Student: The target is a putative zinc ribbon domain-containing protein from bacteria, or possibly one domain of it: MDKSYKNCQSCGMPMKKDPNKGGTNSDGTKSLLYCSYCYCNGKFTQPDFTVNEMKNFCKGKMKEMGFPGFLAGIFTSGIPKLERWKKQ

The starting binder is a 120-residue nanobody: QVQLQESGGGSVQAGGSLRLSCVASGSTFSKKFYDWYRQAPGKQRELVAGITNSGTTAYGDFVKGRFTISRDNAKNTVYLQMDSLKPEDTAVYYCAAIEVDGGWPTDRYWGHGTQVTVSS

Structure prediction before any mutation:
Amino acid sequence: MDKSYKNCQSCGMPMKKDPNKGGTNSDGTKSLLYCSYCYCNGKFTQPDFTVNEMKNFCKGKMKEMGFPGFLAGIFTSGIPKLERWKKQ
Amino acid sequence: QVQLQESGGGSVQAGGSLRLSCVASGSTFSKKFYDWYRQAPGKQRELVAGITNSGTTAYGDFVKGRFTISRDNAKNTVYLQMDSLKPEDTAVYYCAAIEVDGGWPTDRYWGHGTQVTVSS
Repeated sequence: MDKSYKNCQSCGMPMKKDPNKGGTNSDGTKSLLYCSYCYCNGKFTQPDFTVNEMKNFCKGKMKEMGFPGFLAGIFTSGIPKLERWKKQ
Repeated sequence: QVQLQESGGGSVQAGGSLRLSCVASGSTFSKKFYDWYRQAPGKQRELVAGITNSGTTAYGDFVKGRFTISRDNAKNTVYLQMDSLKPEDTAVYYCAAIEVDGGWPTDRYWGHGTQVTVSS
């Protein structure tokens, strides 16, 4: 019935790697679309991010994990296709 | 978990060619990204090339079109074709496997390395 995603539809991280198993909707239930780092109480924690700001934020996290910038660019190239960002 | 075994290293004269191979075992080969890194004595390990599960490639700036990464999913093998080799390419070359989930890197595994020596 309701579609669930394997990856956060805001940042792309695997939902199963989210220790909270999803963000929270305004009614307190778990989001089927967004991870807890991106979504709380029915709202995005970074409500004013553009898709490019999200890509840059995720690249920064990947550089902290030891991946060079151009590999981080490859890893983040799918973010614009996620549900949060593909309205239009 | 993934085990990686590099081969194909050796000594070659400047201008020569070598093809490195990295055979992966363990988990599903076709779903992972793979990288080649190198480390010369006294230097930090640096990225040479990477390849995604869909075949998209990226190269370090020093490669300048001389090296080509490829993968053969049927043989669970990643290759690095190295042409126009220079003495400064002398290093231990490492294969790395990257677990990916929805495009997000989750874990990285290293091989043991293979020595490449380029004589002037």

Where do they meet?

Tutor: The target offers a largely hydrophobic surface, including helical M62, F70, L71 and F75 and loop residues F67 and P68, alongside a loop from C11 to P14 and the charged K16. The nanobody reaches it mainly through CDR3, with help from CDR1, CDR2 and framework L47. Numbering is sequential along each chain, not by an antibody scheme. Every structure and binding verdict here comes from computation rather than experiment.

Student: What does W104L do in the binder's CDR3?

Tutor: This mutant ranks worse than the start. W104 lies against the target's C11 to P14 stretch, C58 and M62, but with leucine the complex cannot be placed reliably. Leucine is hydrophobic too, yet probably too small to span both loop and helix.

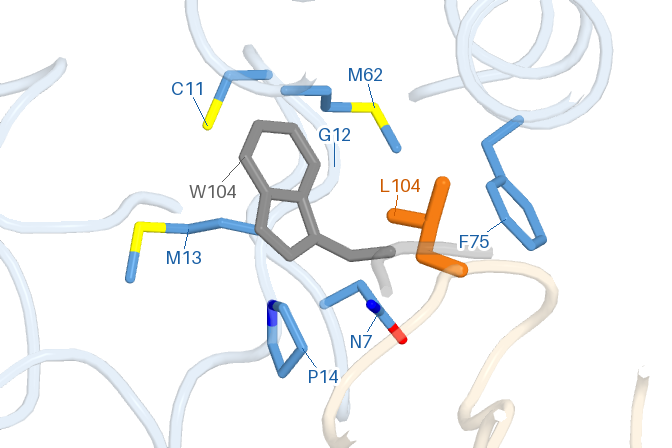
W104L is shown near target C11, M13 and M62, with the old side chain gray, the new one orange and target residues blue. Throughout, dashed lines are the polar contacts of just the one model drawn; the text goes by what most predictions agree on, which may be fewer bonds.

Student: What about G103M, next door?

Tutor: It is predicted to strengthen binding and becomes the running best. Glycine only grazes target F75. Methionine reaches G12, G78, I79 and L82, and its backbone hydrogen-bonds to that of G12. The side chain seems to fill a hydrophobic patch that glycine leaves bare.

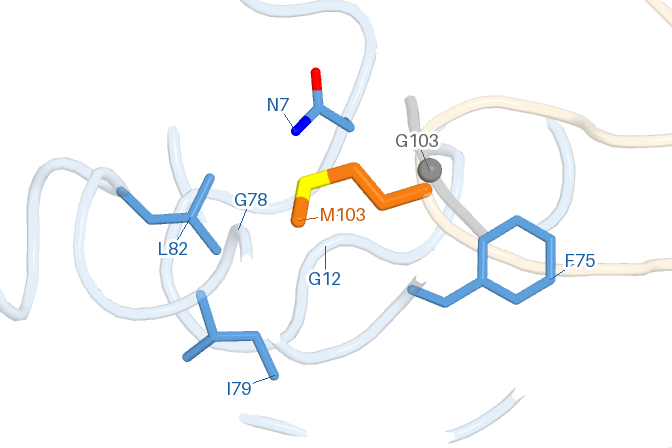
G103M is shown with target G12, G78, I79 and L82.

Student: Suppose we add T52Y in CDR2 with D101L and W104I in CDR3.

Tutor: That mutant ranks far worse, with no dependable binding mode. In the running best, T52 touches target I74, D101 forms a salt bridge with K16, and W104 hydrogen-bonds to the C11 backbone amid broad packing. Leucine cannot make that salt bridge, nor can isoleucine's side chain donate a hydrogen bond, but the blame cannot be divided among the swaps.

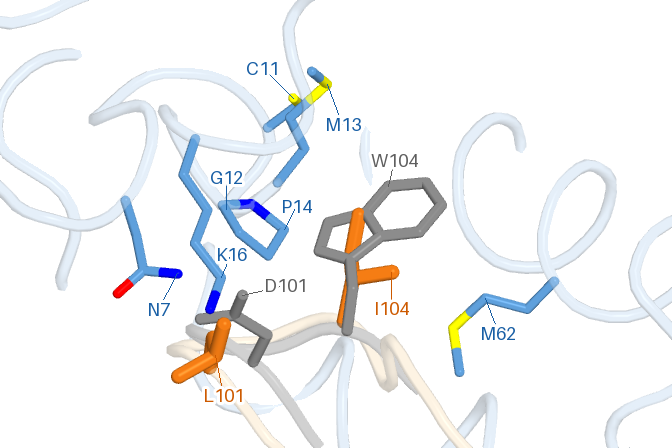
W104I and D101L are shown with target C11, P14, K16 and M62.

Student: How do D35G in CDR1 and I98L in CDR3 fare together?

Tutor: The calculation disfavors them, and the docking becomes uncertain. Beforehand, D35 brushes target P68, F70 and L71, while I98 rests on F67. Glycine may loosen the binder, or leucine's different branching may fit F67 poorly; the pair doesn't tell us which.

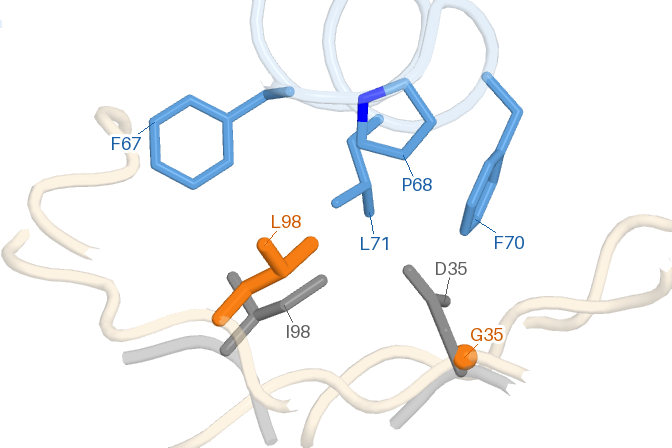
I98L and D35G are shown with target F67, P68, F70 and L71.

Student: And T106V in CDR3?

Tutor: It ranks about the same, so the running best stands. Threonine skims target F67, whereas the similarly shaped valine meets K17, and binder I98 picks up L71. Those extra contacts bring no clear benefit.

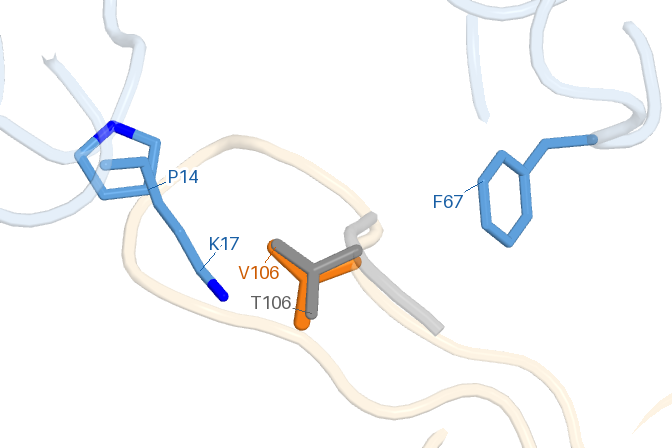
T106V is shown with target P14, K17 and F67.

Student: What happens with T57Y in CDR2?

Tutor: Predicted binding is essentially unchanged, and T57 stays. Neither residue keeps steady contact with the target, so the ring presumably has nothing to engage.

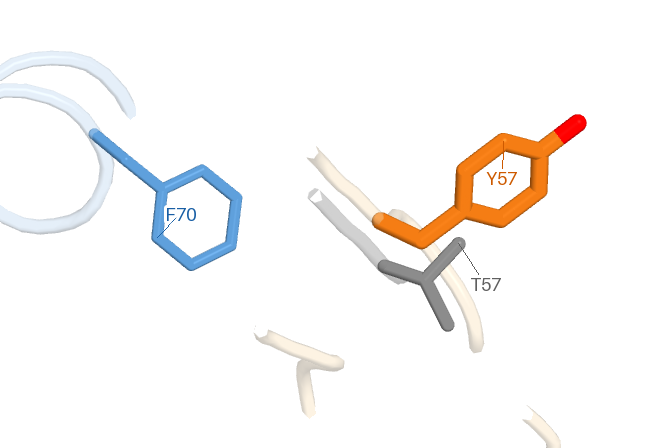
T57Y is shown with target F70.

Student: What about T28D in CDR1 together with D101E and M103L?

Tutor: This mutant is expected to be a stronger binder and is the new running best. Position 28 has no lasting target contact either way. E101 retains the contact with target P14 and the salt bridge to K16, while L103 keeps methionine's backbone bond and hydrophobic neighbors. Glutamate's reach or leucine's lower flexibility might help, but the unchanged contacts don't explain the gain or single out a swap.

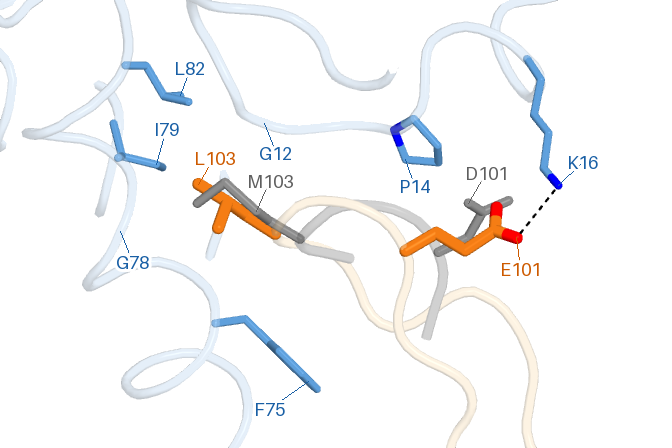
M103L and D101E are shown with target G12, K16, I79 and L82.

Student: How about T52Q, E101P and L103W?

Tutor: They are strongly disfavored by the calculation, which finds no trustworthy arrangement. T52 has only a light touch on target I74 to lose, but E101 pairs with K16 and L103 nestles against I79 and L82. Proline removes the charge and constrains the loop, and tryptophan may be too bulky. Any of the swaps could contribute.

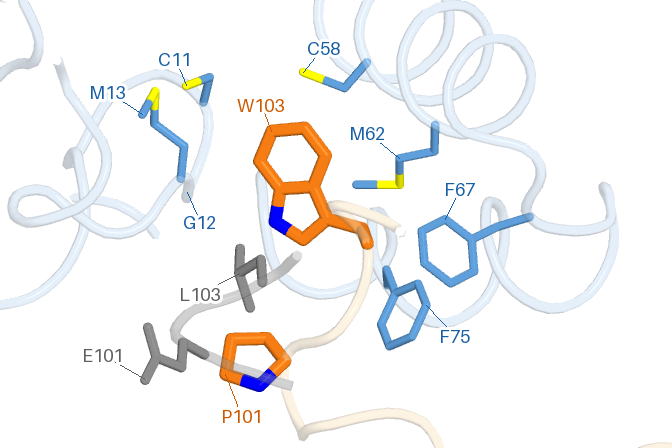
L103W and E101P are shown with target G12, M13, M62 and F75, the mutant laid onto the earlier design's pose.

Student: What do F33Y in CDR1 and G50D in CDR2 do?

Tutor: Together they rank better, and both enter the running best. Y33 keeps phenylalanine's contacts with target L71 and F75 but gives up I74. Where glycine hardly reaches F70, D50 lies against P68, F70 and L71. Filling that space may help, although aspartate is an unusual partner for such nonpolar residues, and neither swap can take sole credit.

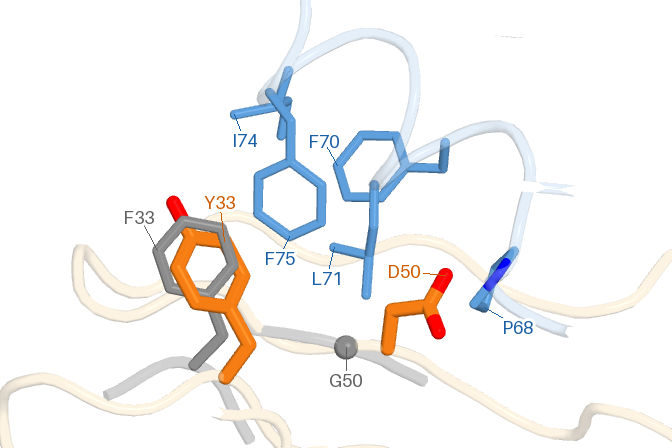
F33Y and G50D are shown with target P68, F70, L71 and F75.

Student: What does W104V give?

Tutor: It is expected to be a much weaker binder. Tryptophan hydrogen-bonds to the target's C11 backbone and touches G12, M13, C58, K61, M62 and M65; with valine, no convincing complex emerges. The likely reason is that valine has neither the broad ring nor its NH donor.

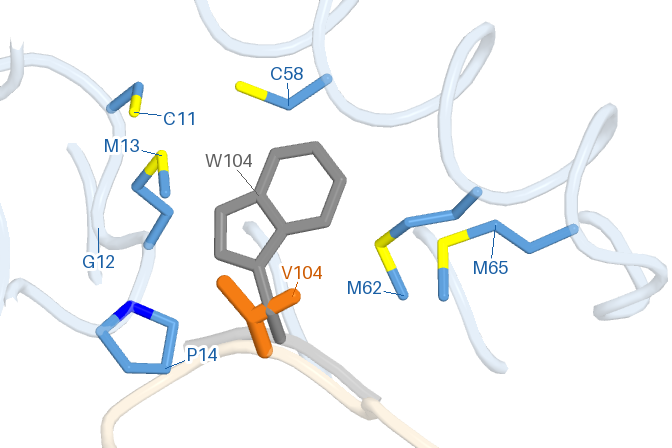
W104V is shown with target C11, M13, C58, M62 and M65.

Student: And D50Q?

Tutor: This swap is predicted to weaken binding. Of aspartate's target partners P68, F70 and L71, glutamine keeps only L71, and binder Y33 loses its own contact with L71. Removing a charge beside hydrophobic residues sounds helpful, but the longer side chain apparently fits less well.

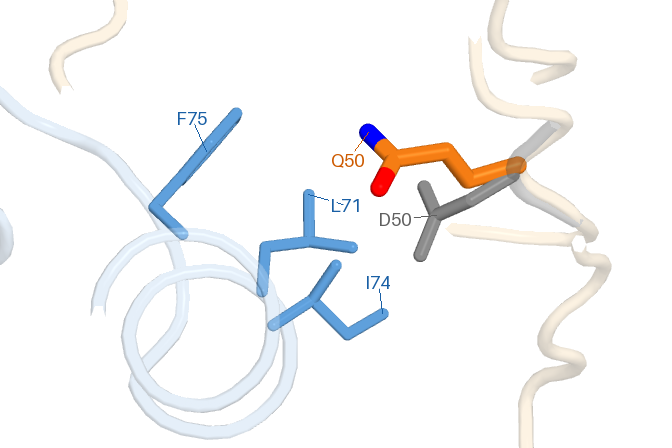
D50Q is shown with target L71, I74 and F75, the old binder laid onto the new pose.

Student: What about V100A in CDR3?

Tutor: The calculation favors it, so A100 joins the running best. Both residues sit against target F75, so the contacts offer no explanation. Perhaps the smaller, unbranched alanine lets the loop settle more comfortably.

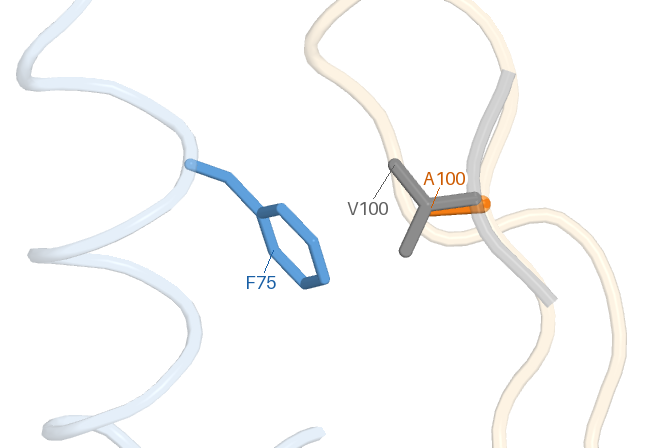
V100A is shown with target F75.

Student: How does T56I in CDR2 compare?

Tutor: It comes out about level and isn't carried forward. Threonine and isoleucine both lean on target F70, and extra hydrophobicity seems to add little there.

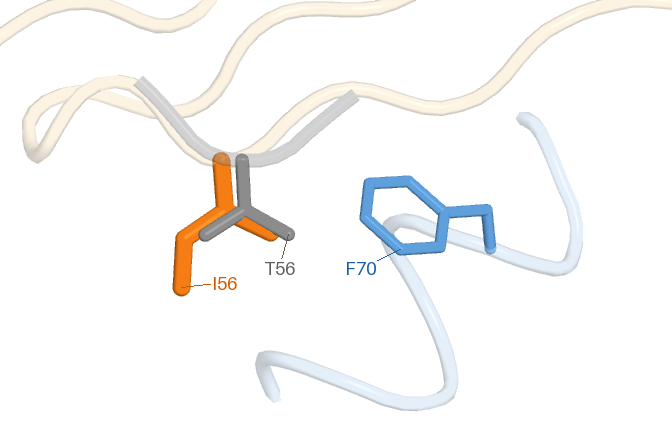
T56I is shown with target F70.

Student: Suppose CDR3 takes E101W, G102H and R108S.

Tutor: That mutant ranks far worse, and its placement is unreliable. In the running best, E101 pairs with target K16, G102 passes lightly by N7 and G12, and R108 hydrogen-bonds to the G66 backbone while lying on F67. Lost polar interactions and a crowded turn are plausible causes that this mutant cannot separate.

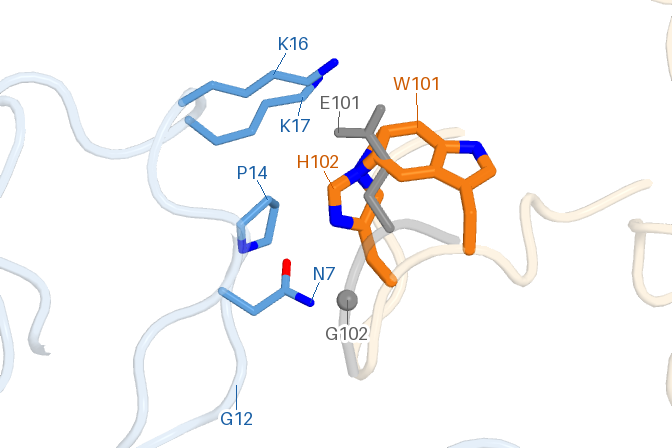
E101W and G102H are shown with target N7, G12, P14 and K16, the mutant laid onto the earlier design's pose.

Student: What about W104T?

Tutor: It is predicted to weaken binding sharply, leaving no well-defined complex. Threonine can donate a hydrogen bond, but is probably too short to bridge from target C11 to C58, M62 and M65 as tryptophan does. That fits the other small residues tried here.

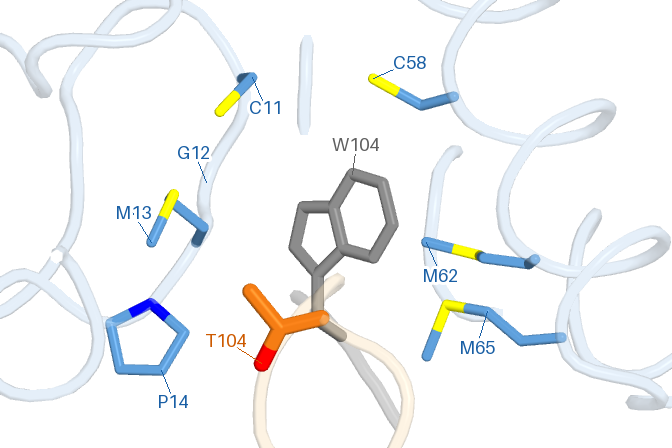
W104T is shown with target C11, C58, M62 and M65, the mutant laid onto the earlier design's pose.

Student: And D35N?

Tutor: This mutant ranks better and becomes the running best. Aspartate and asparagine both just graze target P68 and L71, so new contacts don't account for it. Asparagine keeps the shape without the charge, which may suit the edge of a hydrophobic patch, especially with binder D50 beside the same residues.

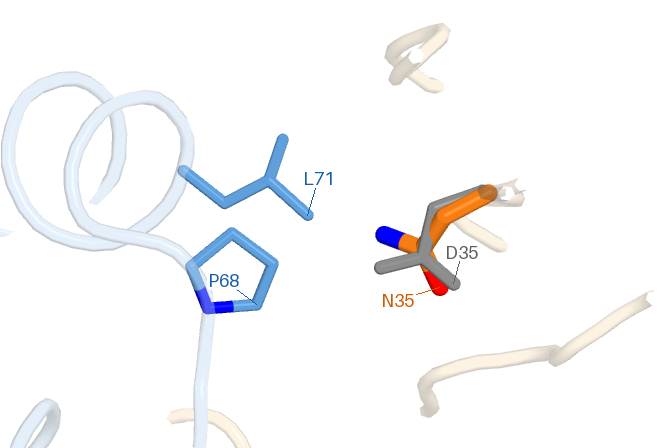
D35N is shown with target P68 and L71.

Student: What does R108T do?

Tutor: It is expected to be a weaker binder. Arginine hydrogen-bonds to the target's G66 backbone and lies along G66 and F67, while threonine keeps only a faint touch on F67. It presumably lacks the reach for that bond.

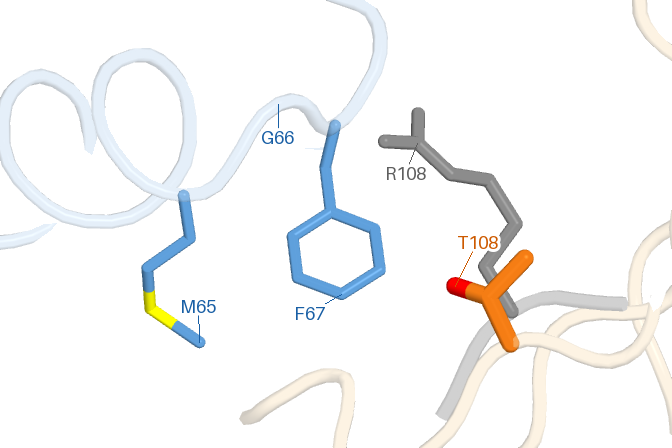
R108T is shown with target M65, G66 and F67.

Student: And P105S in CDR3?

Tutor: The calculation heavily disfavors it and settles on no reliable orientation. Proline sits among target M62, F67 and F75. Serine is polar and more flexible, so it probably sacrifices both that packing and the loop shape supporting binder W104.

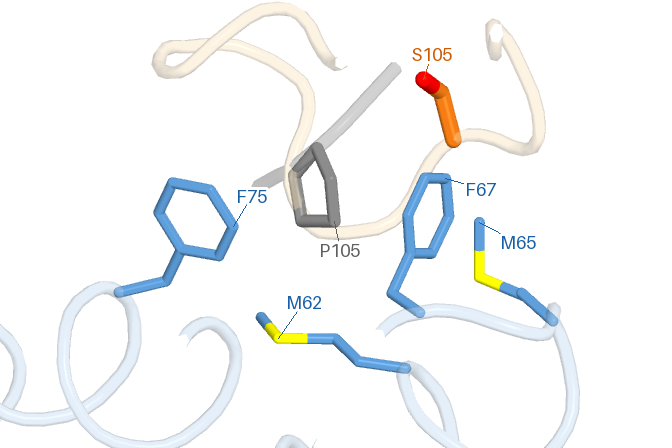
P105S is shown with target M62, F67 and F75, the mutant laid onto the earlier design's pose.

Student: Which design comes out best overall?

Tutor: The one carrying T28D, F33Y, D35N, G50D, V100A, D101E and G103L. It ranks far better than the start and has a confidently predicted interface, though whether it really binds is unknown.

Its sequence is: QVQLQESGGGSVQAGGSLRLSCVASGSDFSKKYYNWYRQAPGKQRELVADITNSGTTAYGDFVKGRFTISRDNAKNTVYLQMDSLKPEDTAVYYCAAIEAEGLWPTDRYWGHGTQVTVSS

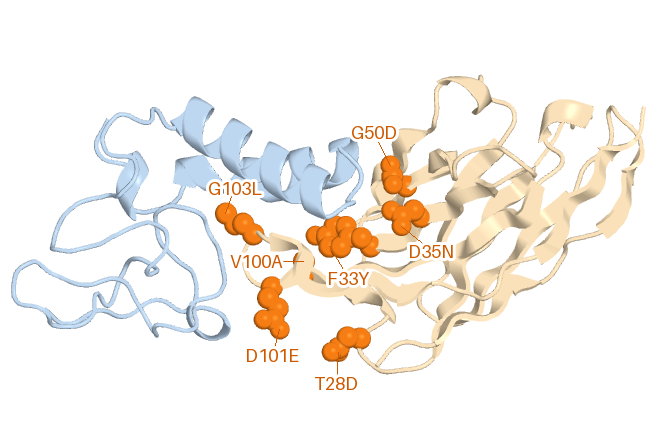
The final complex is shown with the target pale blue, the binder pale orange and side chains that differ from the start as orange spheres.

Student: So what does this target want from a binder?

Tutor: The predictions favor a CDR3 centered on a hydrophobic run at 103 to 105. W104 spans the target's C11 loop and the helix bearing M62, while P105 fits among M62, F67 and F75. At 103, leucine or methionine covers I79 and L82 while the backbone bonds to G12. On either side, the favored designs keep an acid at 101 for target K16 and arginine at 108 for the G66 backbone, with I98 on F67 and a small alanine at 100 against F75.

Around target P68, F70, L71 and F75, the calculation prefers an aromatic residue at binder 33 paired with compact aspartate at 50, and neutral asparagine at 35. The more hydrophobic swaps tried at 56, 57 and 106 make little difference.

The predictions argue against shrinking W104, putting serine at 105, shortening R108 or lengthening D50 to glutamine. Combinations that strip the acid from 101 also fare badly, though that loss is never tested alone.